# Side-chain replacements in a minibinder against a bacterial DUF4258 domain-containing protein

Target sequence: MADIMSCPAKGMSEFLDIVRQNAEQRIVFSSHALDEMNAPDEMISTEEIKEVVFNGFMIEDYPHDRRGHSVLLGGKTSSCRVVHVVCAPKEEYLAIITAYVPSLEKWEAGLMKRRER

Starting binder, 94 residues: SDDDDFIEELIEDLANKIIKFIKKIAKIAKKGDKKEAEKMLKHYLEQVKESLDSKEEIEKFKKKLKKKLKKVSDIDEEVKKLVKKLVDEVLKFD

This is the structural model for those sequences.
Amino acid sequence: MADIMSCPAKGMSEFLDIVRQNAEQRIVFSSHALDEMNAPDEMISTEEIKEVVFNGFMIEDYPHDRRGHSVLLGGKTSSCRVVHVVCAPKEEYLAIITAYVPSLEKWEAGLMKRRER
Amino acid sequence: SDDDDFIEELIEDLANKIIKFIKKIAKIAKKGDKKEAEKMLKHYLEQVKESLDSKEEIEKFKKKLKKKLKKVSDIDEEVKKLVKKLVDEVLKFD
Repeated sequence: MADIMSCPAKGMSEFLDIVRQNAEQRIVFSSHALDEMNAPDEMISTEEIKEVVFNGFMIEDYPHDRRGHSVLLGGKTSSCRVVHVVCAPKEEYLAIITAYVPSLEKWEAGLMKRRER
Repeated sequence: SDDDDFIEELIEDLANKIIKFIKKIAKIAKKGDKKEAEKMLKHYLEQVKESLDSKEEIEKFKKKLKKKLKKVSDIDEEVKKLVKKLVDEVLKFD
């Protein structure tokens, strides 16, 4: 039951393993991601990003993103808030494409499912 | 080789974004909240240090940022001095 309700396609757990393996080698924050992380009302830490990458769960999969296969991850951080991270594994590192604190305006309670418009 | 091109573009982009960020927080410093402005810049620079994980990359970034900062005319010289001090302090690599 839980696997059906929370599970994207089975290839997704293998992709998450690749994401985490690349993150263990090196995490590279794009200039866009750092700019968003430093928004005055967010101030997201690199520790929060790592917590989401290593302990979070997959929310959306983007296999055909122009920047390569990317994924939206989410999780509750040690700062007691949910943070969303879009990232893509590269050859020798994980690229952090963007990060933000999701809002209930765009996300259902629990912050794991996008609201219908 | 492709990795070298990516990191060079990242360094250039980061330097440009930090300059824009400094302009934003300069307003905070003028209003007398200099410690908050300093904290915000320090937070950003620490994250740059984590993204650029070699001494060579960090030194390239420092040089580009200081060069761009020298050319900006709409940032107070007192702010430029503080920025240079924070850059050297935070981006130390020993």

The site on the DUF4258 protein comprised a strand (Arg26 to Phe29), the helical stretch from Ser31 to Asn38, a loop around Ile44, and helical Thr46 and Lys50. The binder faced it mainly with helices 1 and 2. All structures and binding outcomes here were predicted by computer, and none was measured.

## 1. F6I/Y44F/E50D

This variant scored far below the starting design. Binder Phe44 lacked the tyrosine's hydrogen bond to target Asp35, the shorter Asp50 lost the salt bridge to target Lys50, and Ile6 no longer packed against target Val28 and Tyr93. Any of these losses could have contributed.

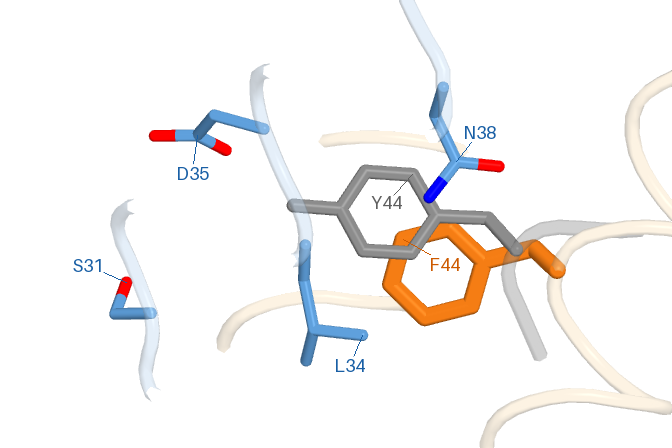
Y44F near target Leu34, Asp35 and Asn38, with the old side chain gray, the new one orange and target residues blue. These views use one predicted model apiece and draw its polar contacts as dashes; only those that persist from model to model count as bonds in the text.

## 2. L14Y/N16T

Predicted affinity increased, and both replacements were carried forward. In helix 1, Leu14 had touched only target Ser31. Tyr14 also reached target Leu34 and hydrogen-bonded to the backbone of Phe29. Position 16 made no stable contact before or after, so the tyrosine was the likelier contributor.

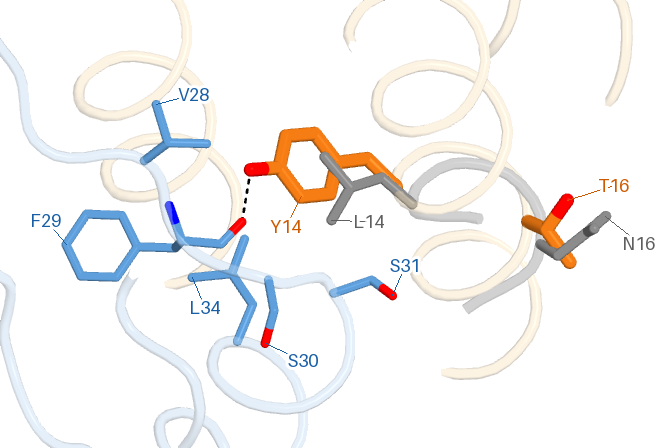
L14Y/N16T with target Phe29, Ser31 and Leu34.

## 3. F21L/E50A

The pair underperformed the best design so far in silico. Binder Leu21 lost the phenylalanine's contact with target Asn38. Ala50 still lay against target Thr46 but had no charge to pair with Lys50.

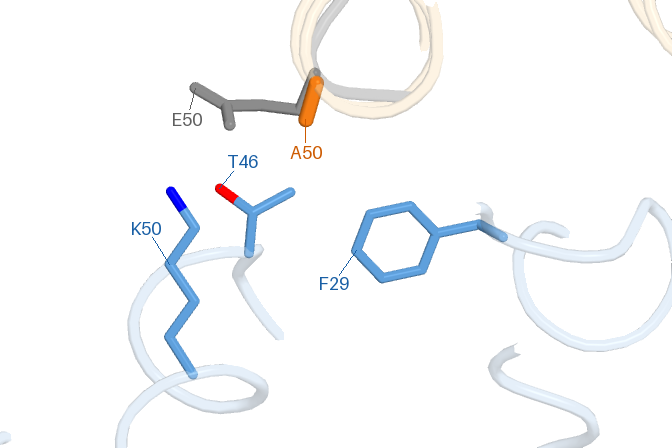
E50A with target Phe29, Thr46 and Lys50.

## 4. E50N/S51L

Predicted affinity was much lower. In helix 2, neutral Asn50 hydrogen-bonded to target Thr46 but gave up the salt bridge. Leu51 packed against target Phe29 and Thr46, at the expense of the serine's hydrogen bond to the Phe29 backbone.

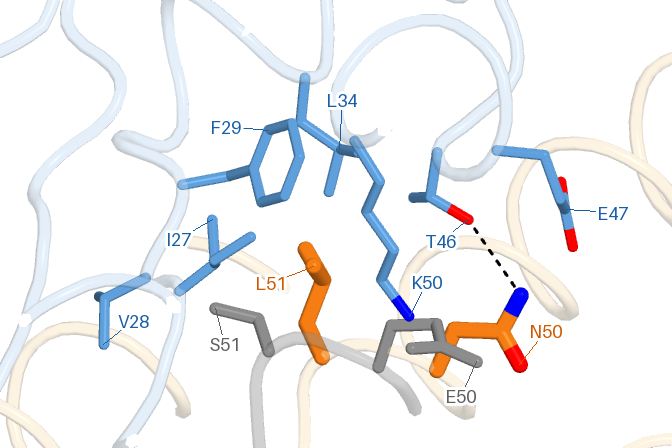
E50N/S51L with target Phe29, Thr46 and Lys50.

## 5. F6Y/Y14D/Q47H

This was a far poorer predicted binder. Asp14 lost the tyrosine's packing and backbone hydrogen bond, while Tyr6 found no stable contact. His47, in helix 2, touched more target residues than glutamine had, but dropped the hydrogen bond to target Asn38.

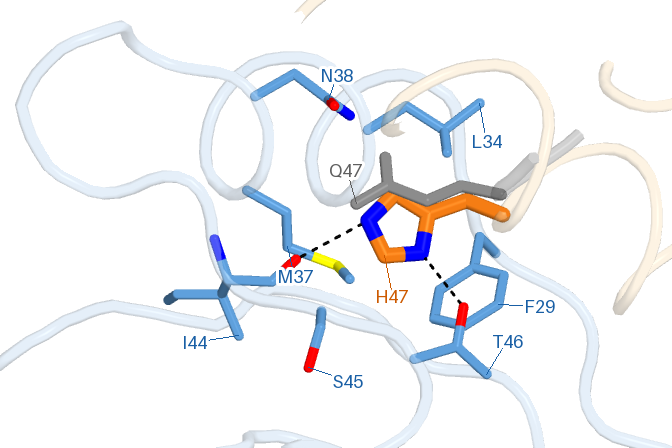
Q47H with target Leu34, Asn38, Ile44 and Thr46.

## 6. I7M/H43M

The variant scored above the best design so far and replaced it. Binder His43 had hydrogen-bonded to target Asn38 and the Ile44 backbone, whereas the flexible methionine simply packed against the target's Met43 and Ser45. Position 7 only grazed target Arg26 in either form. Nearby, binder Glu50 and Ser51 gained packing with the target strand, which may have helped.

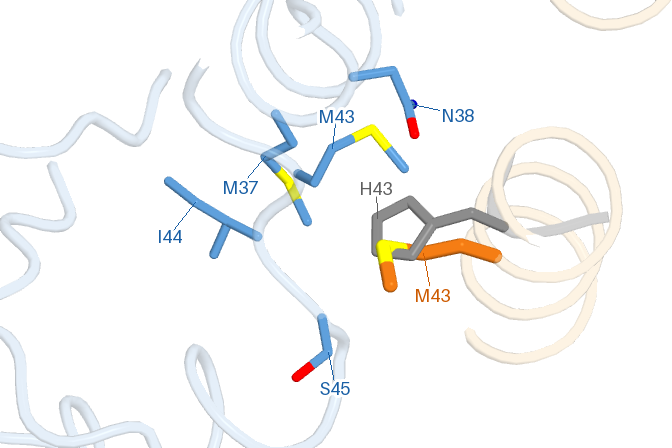
H43M with target Asn38, Met43, Ile44 and Ser45.

## 7. Y14T/E50Q/S51F

Predicted affinity decreased sharply. Binder Thr14 lost the hydrogen bond to the target Phe29 backbone, probably being too short, and bulky Phe51 lost its bond to that backbone too. Gln50 kept glutamate's length without its charge, and the salt bridge to target Lys50 disappeared.

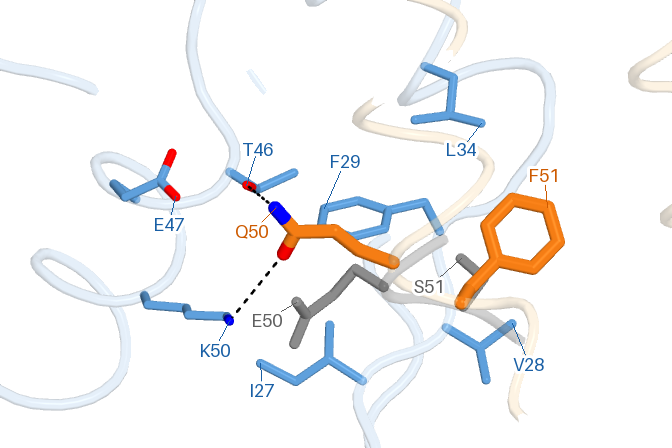
E50Q/S51F with target Phe29, Leu34, Thr46 and Lys50.

## 8. F6H/L10I/F21V

These helix 1 replacements scored far below the best design so far. Ile10 gained packing against target Val28 and His6 remained peripheral, but the smaller Val21 lost target Asn38. Binder Tyr44 also lost its packing there, and binder Asp2 and Asp3 came near the like-charged target Glu91, suggesting an unfavorable shift in fit.

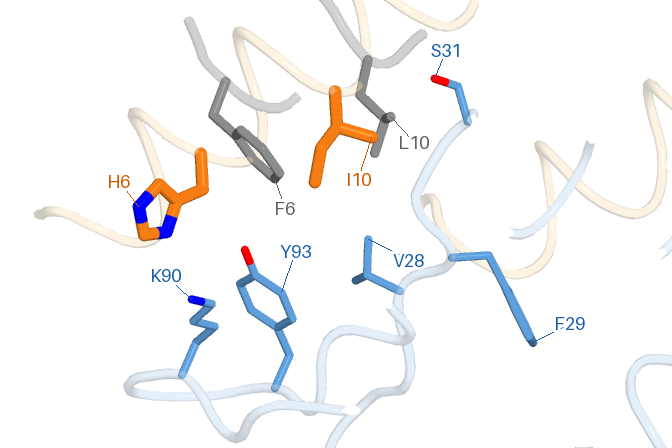
F6H/L10I with target Val28, Lys90 and Tyr93.

## 9. K17S/S51A

Predicted affinity was lower. Shortening Lys17 in helix 1 removed its salt bridge to target Asp35. Ala51, lacking a hydroxyl, lost the hydrogen bond to the target Phe29 backbone and made little contact with the strand.

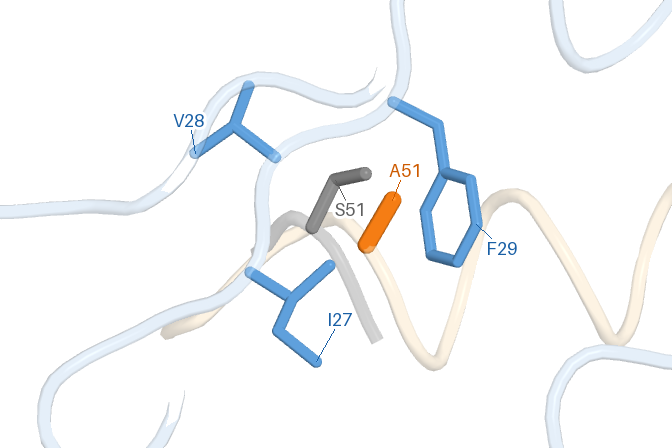
S51A with target Ile27, Val28 and Phe29.

## 10. F6M/Q47I/E57V

The variant underperformed in silico. Binder Ile47 preserved the glutamine's packing but could not hydrogen-bond to target Asn38 or the Ile44 backbone. Val57, in helix 3, lost the salt bridge to target Arg26. Met6 stayed as marginal as the phenylalanine.

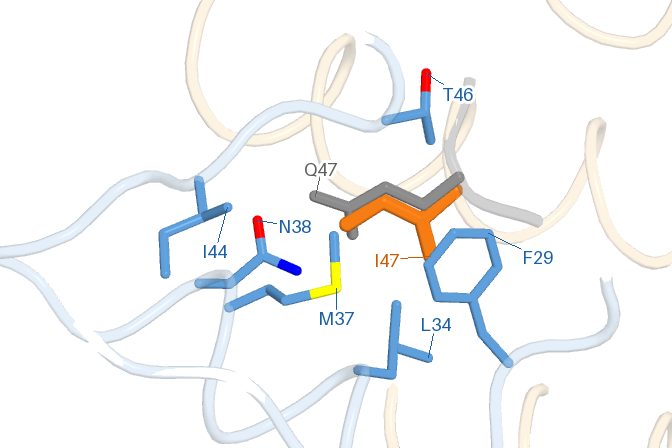
Q47I with target Leu34, Met37, Asn38 and Ile44.

## 11. D13S/Q47M/E57Q

This combination was a much poorer predicted binder. Ser13 in helix 1 gained a hydrogen bond to target Ser31. However, Met47 lost both of the glutamine's hydrogen bonds, and neutral Gln57 could not form a salt bridge with target Arg26.

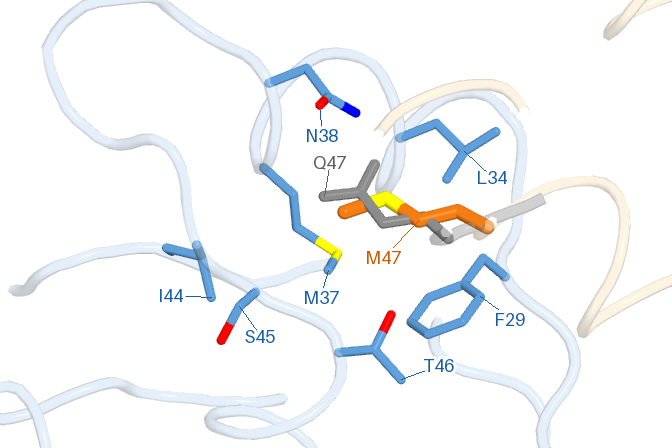
Q47M with target Leu34, Met37, Asn38 and Ile44.

## 12. D13E/K17S/M43T

Predicted affinity was about unchanged, and the replacements were not kept. Binder Glu13 formed a hydrogen bond to target Ser31, which the shorter aspartate had only brushed. That may have offset Ser17 losing the salt bridge to target Asp35 and Thr43 losing its packing on the target loop.

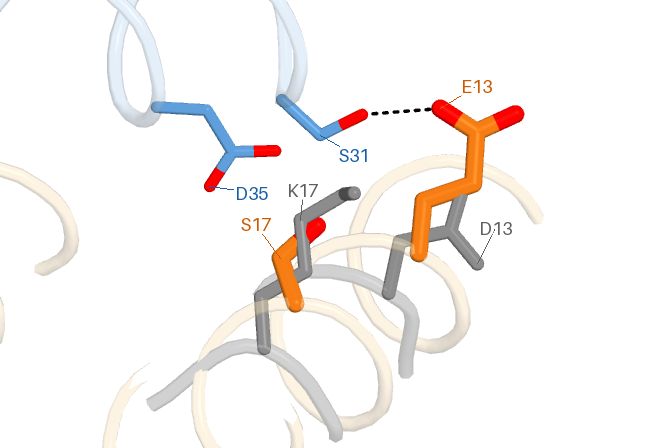
D13E/K17S with target Ser31 and Asp35.

## 13. D3F/D13E/E78K

The variant outperformed the best design so far in silico, and all three replacements were retained. Asp3, near the start of helix 1, had made no stable contact. Phe3 packed against target Arg26 and Tyr93, whose flat groups suit an aromatic ring. Glu13 again bonded to target Ser31, while position 78 in helix 4 stayed out of contact. The individual contributions were not separated.

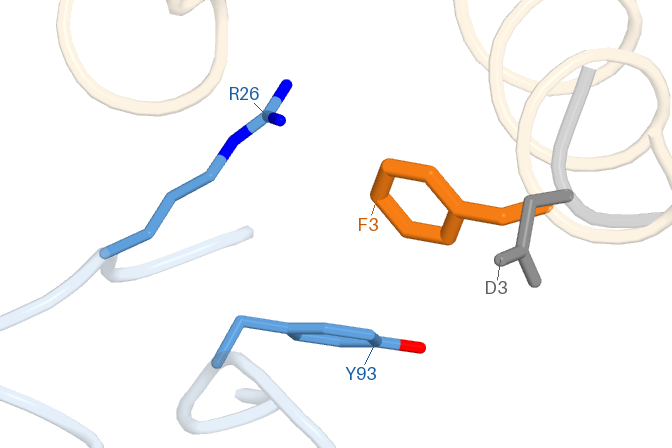
D3F with target Arg26 and Tyr93.

## 14. E13I/V48A/E50R

Predicted affinity fell steeply. Nonpolar Ile13 lost the hydrogen bond to target Ser31. Binder Arg50 formed a new salt bridge with target Glu47 but placed a positive charge beside target Lys50, probably a poor exchange. Position 48 remained barely in contact with target Leu34.

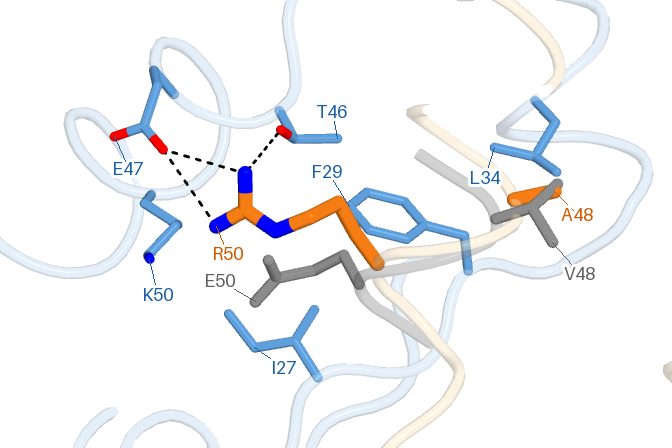
V48A/E50R with target Leu34, Thr46, Glu47 and Lys50.

## 15. Y14F/F21W/S51D

This variant scored far below the best design so far. It could not be placed reliably on the target, so contacts could not explain the result. Chemically, it removed the hydroxyl of binder Tyr14, enlarged position 21 and put a negative charge where Ser51 had met the target backbone.

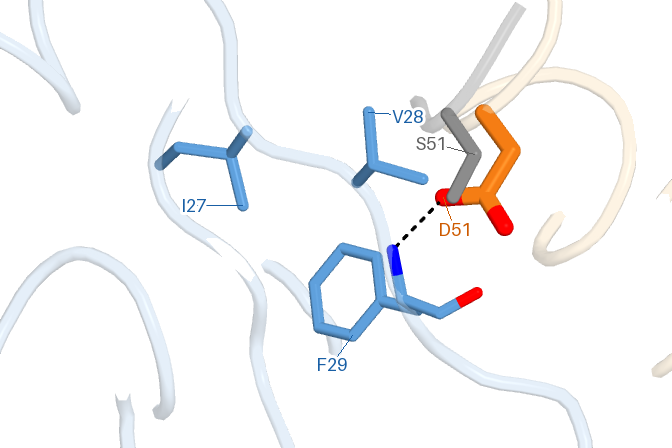
S51D with target Ile27, Val28 and Phe29.

## 16. F3L/S51E

Predicted affinity was far lower. Binder Leu3 still packed against target Arg26 and Tyr93, and Glu51 kept the hydrogen bonds to target Arg26 and Phe29, so these contacts explained little. The salt bridge from binder Lys17 to target Asp35 was lost, however, perhaps because the larger side chain at 51 disturbed the fit.

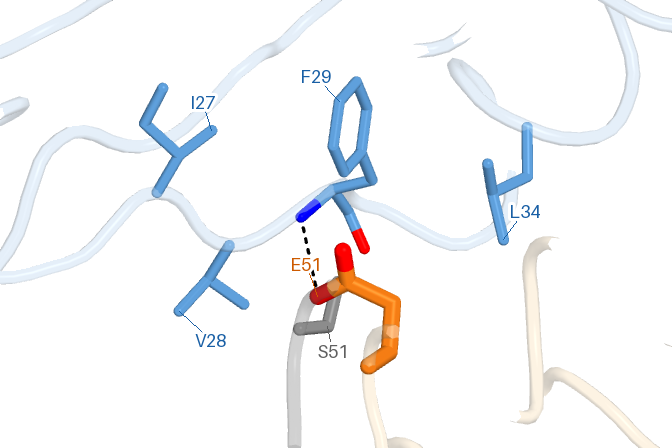
S51E with target Val28, Phe29 and Leu34.

## 17. F6R/L10V

The pair was a poorer predicted binder than the best design so far. Binder Arg6, like the phenylalanine, only skimmed target Tyr93, and Val10 gained packing against target Val28. The contacts offered no clear reason for the decline.

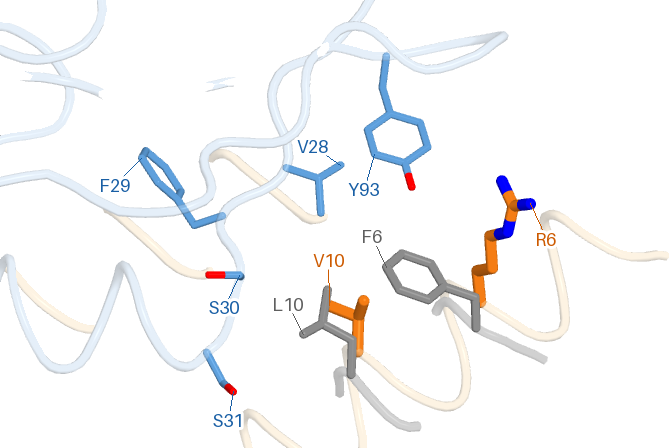
F6R/L10V with target Val28, Ser31 and Tyr93.

## The final design and what the target favors

The best design overall came from step 13 and carried D3F/I7M/D13E/L14Y/N16T/H43M/E78K. It scored far above the starting design, with a confidently predicted interface.

Final sequence: SDFDDFMEELIEEYATKIIKFIKKIAKIAKKGDKKEAEKMLKMYLEQVKESLDSKEEIEKFKKKLKKKLKKVSDIDEKVKKLVKKLVDEVLKFD

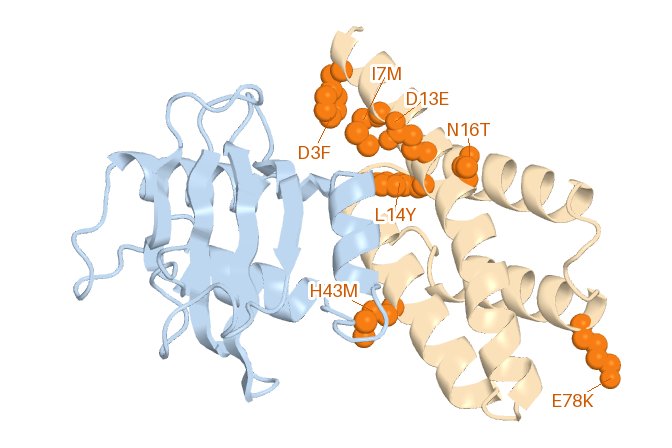
The final complex, with the target pale blue, the binder pale orange and side chains that differ from the start as orange spheres.

Because replacements always came in groups, the preferences at single positions are inferences. The predictions favored a polar core on binder helix 2: Gln47 bonding to target Asn38 and the Ile44 backbone, Glu50 pairing with target Lys50, and a small hydroxyl-bearing Ser51 against the target strand. Every variant that altered one of these three scored lower. Beside them, binder Tyr44 packed against target Leu34 and Asn38, and methionine at 43 suited the target loop.

On helix 1, the predictions favored a tyrosine at 14 to reach the target Phe29 backbone, phenylalanines at 3 and 21 for packing, and a glutamate at 13 for target Ser31. Binder Asp53 and Glu57 complemented target Arg26, while the Lys17 salt bridge to target Asp35 appeared useful but open to compensation.

The predictions argued against shortening, neutralizing or reversing the charge of binder Glu50, putting bulk or charge at 51, shrinking 14 or 21, and trading the hydrogen bonds of Gln47 for packing alone.